The starting design was a nanobody (VHH) that sat against the antitoxin HicB from Rothia, covering the target's N-terminal strand and a neighboring helix and loops. All structures and outcomes described here came from computational prediction, and none was tested by experiment.

Target sequence: MKTDLNVLARPWAGGWELIIDEDNATQVRSLTSARQQVIDYMGTLYPDIDFSTIRVHLIYEKVSEELESARRDLKLAQQKEEEAAAKIREVVRQLRQDGLSLGETAAILEVSKARVQQLQAA

Starting nanobody: EVQLVESGGRLVRTGGSLRLSCAASGYTFSIFPMGWFRQAPGKEREVVAAIDWDGGSTWYADSVKGRFTISRDNAKNTVYLQMNSLKPEDTAVYYCARLLFFTYSGVGENGAQYWGQGTQVTVSS

Backbone model:
Amino acid sequence: MKTDLNVLARPWAGGWELIIDEDNATQVRSLTSARQQVIDYMGTLYPDIDFSTIRVHLIYEKVSEELESARRDLKLAQQKEEEAAAKIREVVRQLRQDGLSLGETAAILEVSKARVQQLQAA
Amino acid sequence: EVQLVESGGRLVRTGGSLRLSCAASGYTFSIFPMGWFRQAPGKEREVVAAIDWDGGSTWYADSVKGRFTISRDNAKNTVYLQMNSLKPEDTAVYYCARLLFFTYSGVGENGAQYWGQGTQVTVSS
């Protein structure tokens, strides 16, 4: 079973406070230990649930919003690139089926003939 | 203080549509998953739908898949349940809940922490 948990991480003099909710917090000296500490803590709260595969999302307020926005933008860009590549491959197929040469197809698409060959192979 | 306030429940005909809203306050809404639950008379409360903190993942009970849509607006601290093709068996008090964690397999593993007061949905034949 896959489970996701957000944990707010706040620095303090001896390490990091890990805030799970208003009533539940724990701490570590290094964030590299945070996942296991959260697993252990959650096990005391919900002893009948197996959290060994939990994904712990550490939120550091100063950069979390910017980081999340950047991740969303990267994912959208990748999706847009895949969609565009699929559309271009279809255009290549149609132009070649209409009898245009590799060179004519490349000229229309404003790419190299080698690129047209790559798009055809898909 | 965490507060969850549902609204939008009313009487509708079989086949009709209804949108429920849940306004949240008193906590950082955007870091917690949310869920809709319902309780029909004489039955235990059951999870209907859940949504992760940013809306990227959703889960639905089999009984509502394809008919209900959960969504959220983190700028307005609000979660919604769009209910289409309503059936008499959808009659229940619907509760909004804040979840501690989000599970992709859903059923029976929710960590609901806070509940709204509920809103009554009645579907007449």

Residues are numbered sequentially along each chain, not by an antibody scheme. The binder's CDR3 lay alongside the target's N-terminal segment, where Phe102 and Tyr104 formed main-chain hydrogen bonds with target Asp4 and Lys2, and Thr103 rested on target Met1. Binder Leu100 and Phe101 met a nonpolar patch around target Met42 and Tyr46. Ile31 in CDR1 and Trp53 in CDR2 both reached target Asn6, while binder Phe32, Arg98 and Gln113 faced the target's acidic pair, Asp21 and Glu22. This design was the initial running best, and each step was built on, and compared with, the running best of the moment.

The first step, p.Leu100Asn in CDR3, came out far behind in the prediction. The leucine had nestled among target Leu5, Ile20, Met42 and Tyr46, whereas the variant could not be placed reliably. Asparagine is close to leucine in size, but its amide needs hydrogen-bond partners, which this largely nonpolar patch probably could not supply.

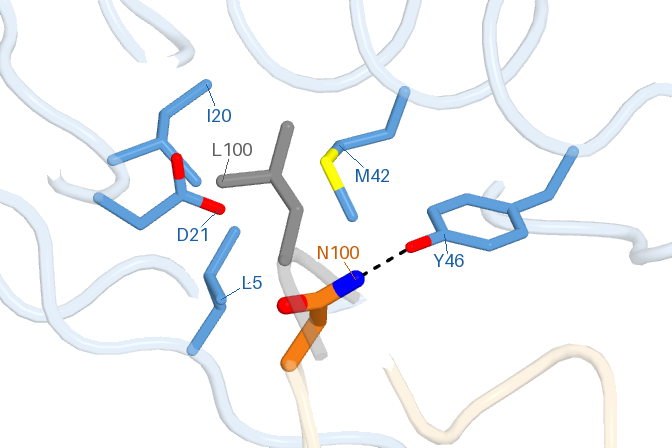
The replacement p.Leu100Asn, with the old side chain in gray, the new one in orange and target Leu5, Ile20, Asp21, Met42 and Tyr46 in blue. The close-ups each come from a single predicted structure, whose polar contacts are dashed; some don't hold up in repeat predictions, and the text doesn't count them.

The second step combined p.Tyr104Ala and p.Glu109Arg, both in CDR3, for a large predicted loss. Besides its main-chain bond, Tyr104 had leaned on target Lys2 and hydrogen-bonded to target Asp4 and Arg55; Glu109 had no consistent partner. The variant's position was uncertain. Removal of the tyrosine ring was the likelier cause, although the pairing left that unproven.

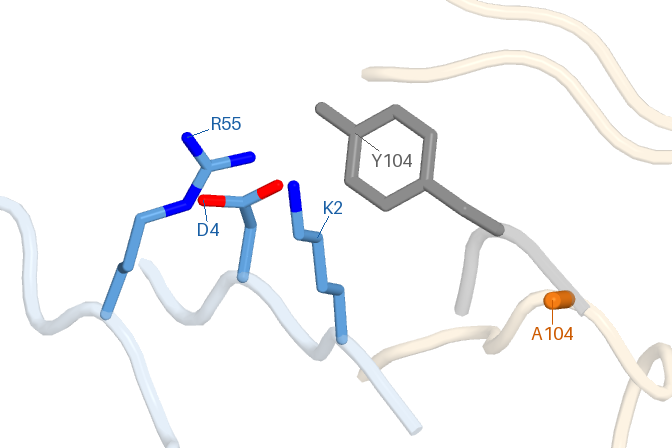
The replacement p.Tyr104Ala, overlaid on the earlier pose, with target Lys2, Asp4 and Arg55.

In CDR1, p.Ile31Tyr ranked lower than the running best. Isoleucine had touched target Ile59 while its backbone hydrogen-bonded to target Asn6. With tyrosine, no dependable arrangement emerged. A broad, rigid ring may have fitted poorly beside the target strand.

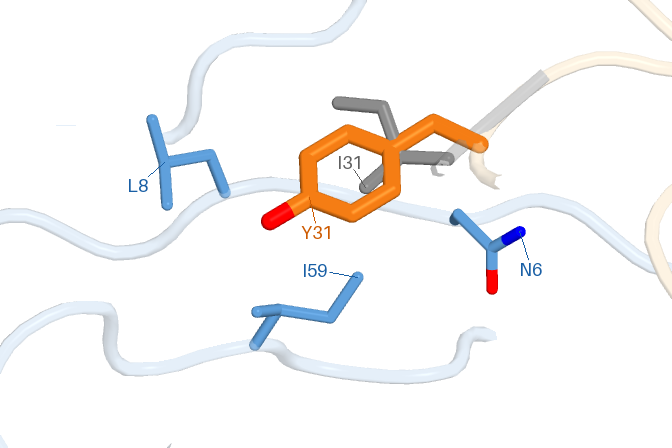
The site of p.Ile31Tyr, with target Asn6, Leu8 and Ile59.

With p.Phe101Arg in CDR3, computed binding went down steeply. The phenyl ring had lain against target Thr3, Leu5, Met42, Tyr46 and Phe51, and the arginine variant had no well-defined placement. Burying a charged group among such neighbors means stripping away its water with little compensation, a plausible source of the loss.

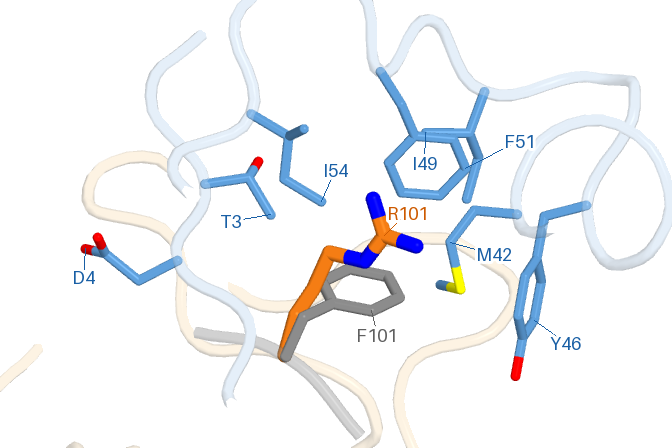
An overlay of p.Phe101Arg on the earlier pose, among target residues including Thr3, Met42, Tyr46 and Phe51.

The next replacement, p.Ser105Leu in CDR3, was computed to be strongly unfavorable. Serine had only grazed target Met1, yet with leucine the whole complex became uncertain. So marginal a contact did not explain so large an effect.

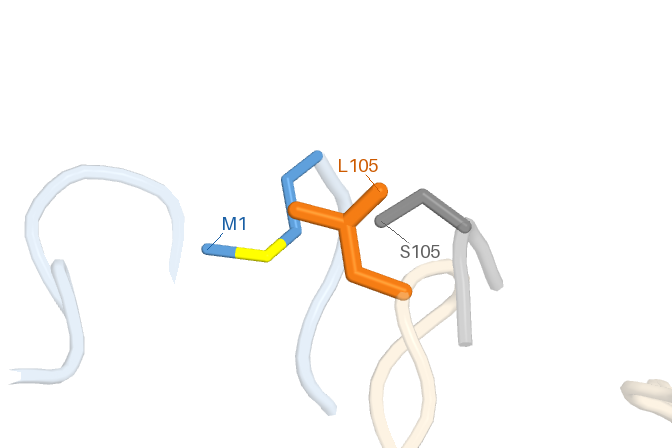
The replacement p.Ser105Leu beside target Met1.

Back in CDR1, p.Tyr27Arg ranked far lower. The tyrosine had been just within reach of target Glu22. Arginine might seem a natural partner for that carboxylate, but the variant gave no trustworthy structure in which to look for a salt bridge. The tyrosine may have supported the shape of its own loop, something the target contacts could not show.

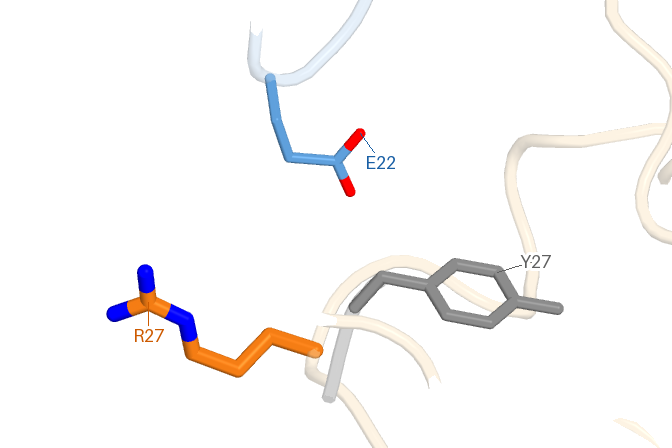
The replacement p.Tyr27Arg, superimposed on the earlier pose near target Glu22.

The seventh step, p.Phe102Asn in CDR3, brought a predicted loss. Phe102 had paired its backbone with that of target Asp4, and the variant's contacts could not be assigned with confidence. Asparagine carries the same backbone groups, so the side chain presumably mattered indirectly, perhaps by favoring the extended conformation that such pairing requires.

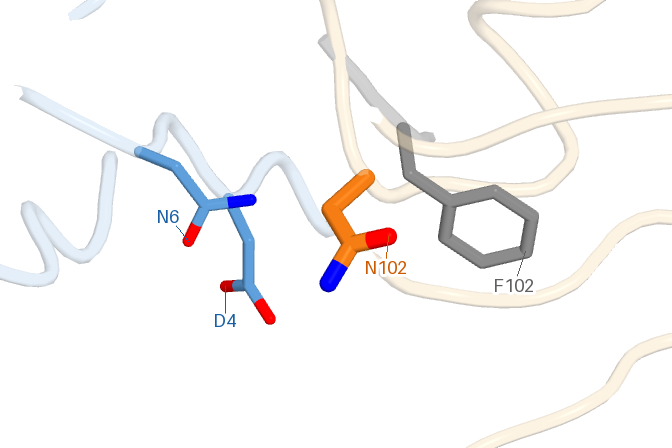
The site of p.Phe102Asn, with target Asp4 and Asn6.

Together, p.Ile31Ser in CDR1 and p.Leu100Val in CDR3 came out far behind in the prediction. Both shortened a side chain, the former beside target Ile59 and the latter at the patch around target Met42, and no reliable complex resulted. Valine is nonpolar but may have lacked the reach of leucine; its effect could not be separated from that of the serine.

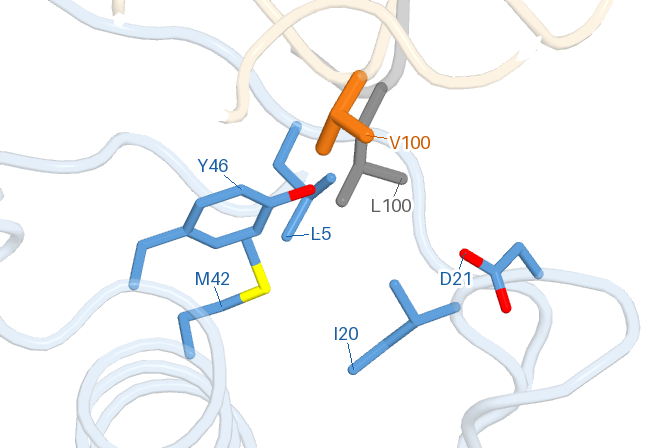
An overlay of p.Leu100Val on the earlier pose, with target Leu5, Ile20, Asp21, Met42 and Tyr46.

In CDR2, p.Asp52Asn ranked higher and became the running best. The aspartate had made no lasting contact with the target, whereas asparagine hydrogen-bonded to target Asp4. The two side chains are nearly identical in shape, so the gain probably came from exchanging a negative charge near another carboxylate for a neutral hydrogen-bond donor. Elsewhere, binder Phe101 lost its contact with target Leu5. Asn52 was carried forward.

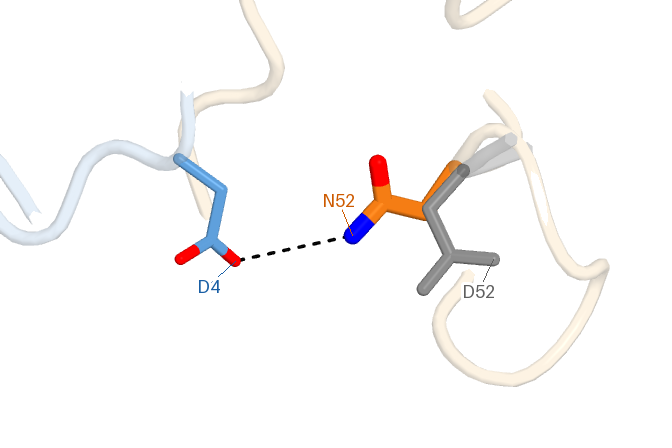
The replacement p.Asp52Asn beside target Asp4.

The tenth step joined p.Phe101Asn and p.Phe102Met in CDR3, and computed binding went down. In the running best, Phe101 had rested against target Thr3, Met42, Tyr46, Ile49 and Phe51, while Phe102 held the main-chain bond to target Asp4. The variant's placement was doubtful. A small amide would be expected to cover that patch poorly, though the methionine may also have contributed.

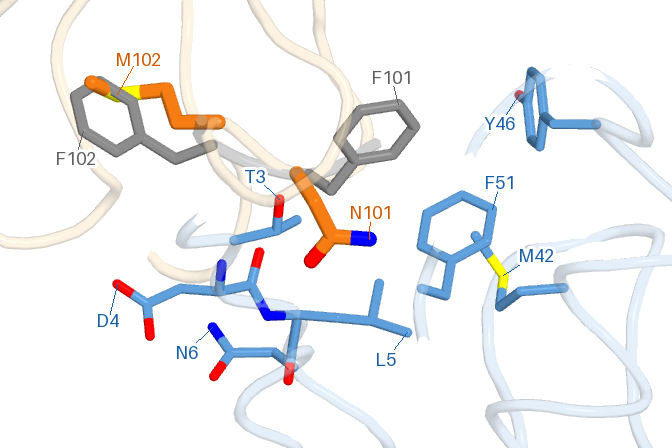
The replacements p.Phe101Asn and p.Phe102Met, laid over the earlier pose, with target residues including Thr3, Asp4, Met42, Tyr46 and Phe51.

Pairing p.Asn52His in CDR2 with p.Asn110Leu in CDR3 produced a large predicted loss. Asn52 had supplied the hydrogen bond to target Asp4, and Asn110 had touched target Ile49. The new residues could not be located reliably on the target. The bulkier histidine may have spoiled the hydrogen-bond geometry, but either replacement could have been responsible.

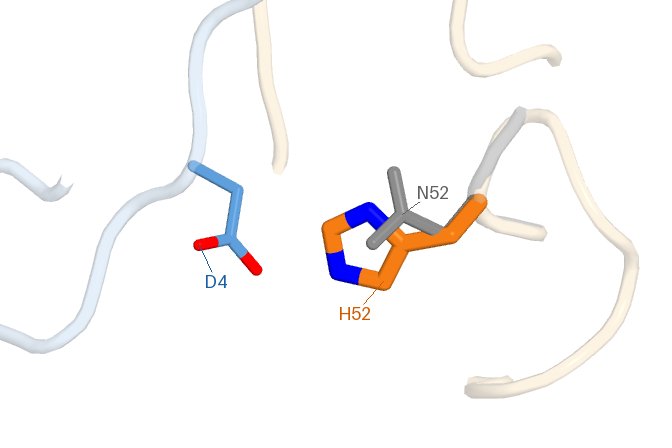
The replacement p.Asn52His, superimposed on the earlier pose near target Asp4.

On its own, p.Tyr104Gln in CDR3 ranked far lower. Tyrosine had lain across target Lys2 and Asp4, bonding to the backbone of Lys2 and to Asp4 and Arg55, and without it the binding mode was unresolved. Glutamine can form hydrogen bonds but has no ring. Taken with the earlier alanine variant, this suggested that the site favored a flat aromatic surface with a polar tip.

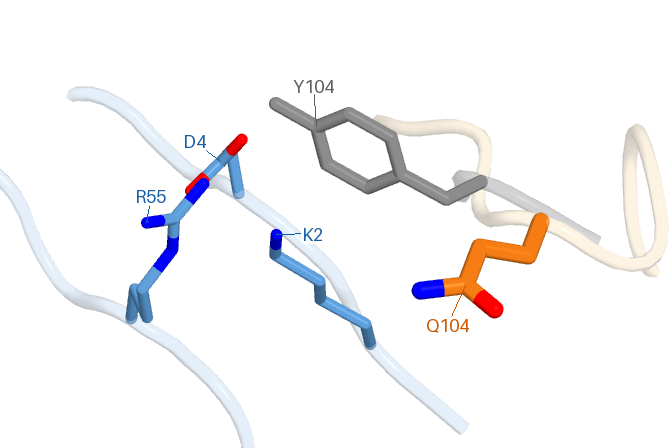
An overlay of p.Tyr104Gln on the earlier pose, with target Lys2, Asp4 and Arg55.

The replacement p.Trp53Arg in CDR2 was computed to be highly unfavorable. The indole had covered target Asp4, Asn6 and His57; the arginine variant settled into no convincing position. Although those target residues are polar, they apparently gained more from a broad ring lying over them than from a possible charge partner for Asp4.

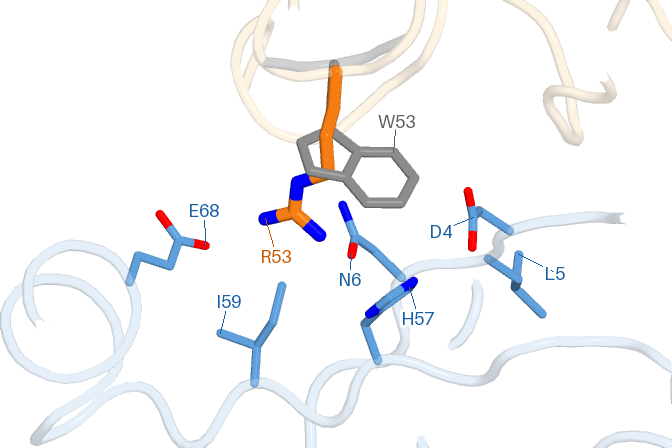
The replacement p.Trp53Arg, laid over the earlier pose, with target residues including Asp4, Asn6 and His57.

With p.Ile31Arg in CDR1, computed binding went up, and the variant became the running best. Ile31 had been held to target Asn6 through its own backbone. Arginine lay against Asn6, hydrogen-bonded to it, and also bonded to the main chain of target Asn6, Ile19 and Ile20. Its long, flexible side chain ends in a group rich in donors, which probably reached backbone carbonyls that neither isoleucine nor tyrosine could engage as well. Arg31 was kept alongside Asn52.

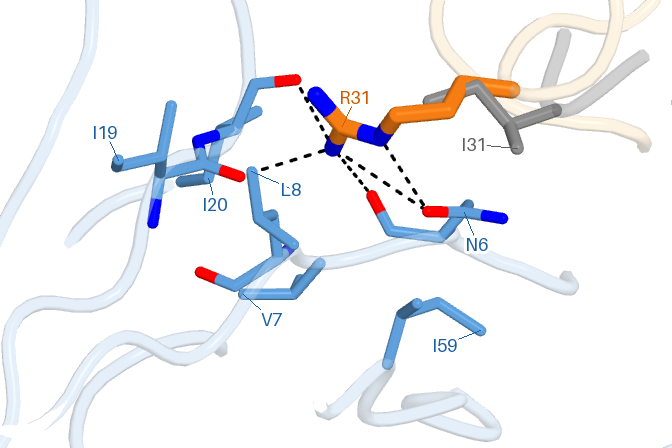
The site of p.Ile31Arg, with target Asn6, Val7, Leu8, Ile19, Ile20 and Ile59.

The fifteenth step repeated p.Ser105Leu on this new background, where it came out behind in the prediction. This time the complex could be interpreted: leucine sat against target Met1, which serine had merely brushed. The added nonpolar contact did not bring a better rank, and the contacts left the reason unexplained.

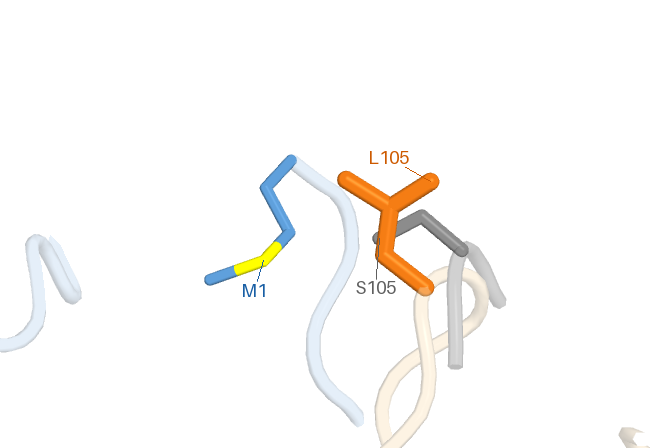
The replacement p.Ser105Leu next to target Met1.

A step combining p.Ser30Arg in CDR1 and p.Phe102Leu in CDR3 ranked far lower. Where Ser30 had lacked a regular partner, arginine hydrogen-bonded to target Ser64 and formed a salt bridge with target Glu68. Leu102, however, only skimmed target Lys2, Thr3 and Asp4, and the main-chain bond to Asp4 was gone. Binder Tyr104 also lost its backbone bond and its packing with target Lys2, while Leu100 left target Asp21 and Phe101 gained target Ile49. The loosened backbone pairing probably outweighed the new contacts, though neither replacement could be blamed alone.

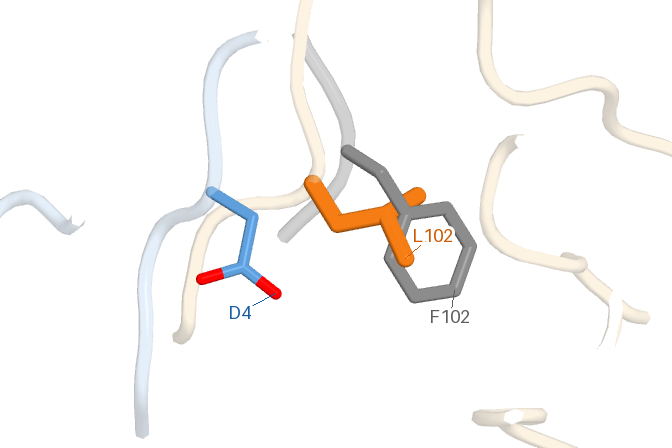
The replacement p.Phe102Leu beside target Asp4.

Within CDR3, p.Ser105Glu and p.Asn110Arg together gave a predicted gain, and both entered the running best. Glutamate, like serine, made only glancing contact with target Met1. Arg110 kept the contact that asparagine had made with target Ile49, extended onto target Tyr46 and formed a salt bridge with target Asp48. Arginine suits such a rim, since its aliphatic stem can lie on nonpolar groups while its charged end meets a carboxylate. That offered a plausible explanation, but no variant isolated either replacement.

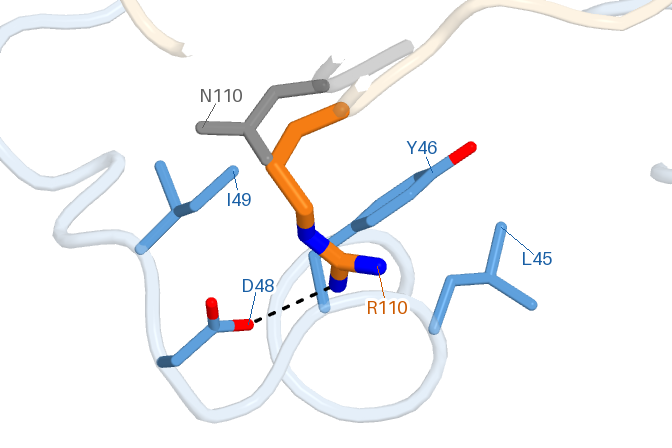
The site of p.Asn110Arg, with target Leu45, Tyr46, Asp48 and Ile49.

The best design overall carried p.Ile31Arg, p.Asp52Asn, p.Ser105Glu and p.Asn110Arg. It ranked far higher than the start, and its interface was predicted with confidence.

Its sequence: EVQLVESGGRLVRTGGSLRLSCAASGYTFSRFPMGWFRQAPGKEREVVAAINWDGGSTWYADSVKGRFTISRDNAKNTVYLQMNSLKPEDTAVYYCARLLFFTYEGVGERGAQYWGQGTQVTVSS

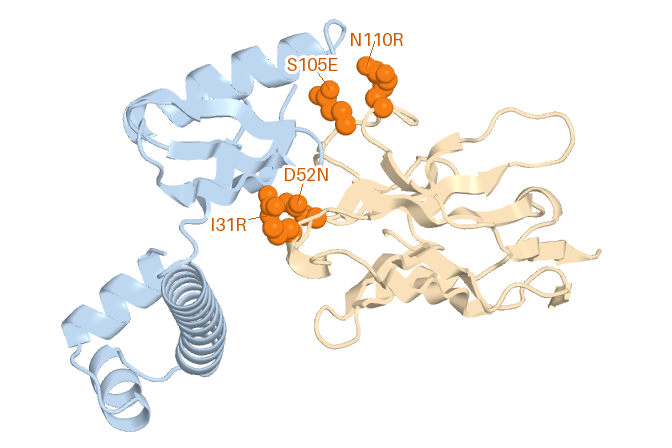
The whole final complex, with the target in pale blue, the binder in pale orange and the side chains that differ from the start as orange spheres.

Against this target, the predictions favored a CDR3 that paired its backbone with target Lys2 and Asp4 while covering the patch around target Met42 and Tyr46 with sizeable nonpolar side chains, binder Leu100 and Phe101. They also favored aromatic residues along the target's N-terminal segment: Trp53, Tyr104 and Phe102, even though the last of these made its contact through the backbone. Around this core, the preferred binder residues offered hydrogen-bond donors to the target's oxygen atoms, with a small neutral amide at position 52 for target Asp4, and arginine at 31 for the main chain of target Asn6, Ile19 and Ile20. Arginine at 110, facing target Asp48, was favored in company with glutamate at 105.

The predictions disfavored polar or charged replacements at binder positions 100 and 101, loss of the rings at 27, 53, 102 and 104, tyrosine at 31 and leucine at 105. Positive charge was no general remedy for this acidic site, since arginine ranked far lower at 27, 53 and 101. The designs that came out ahead added polar contacts while keeping the aromatic residues and the backbone pairing in place.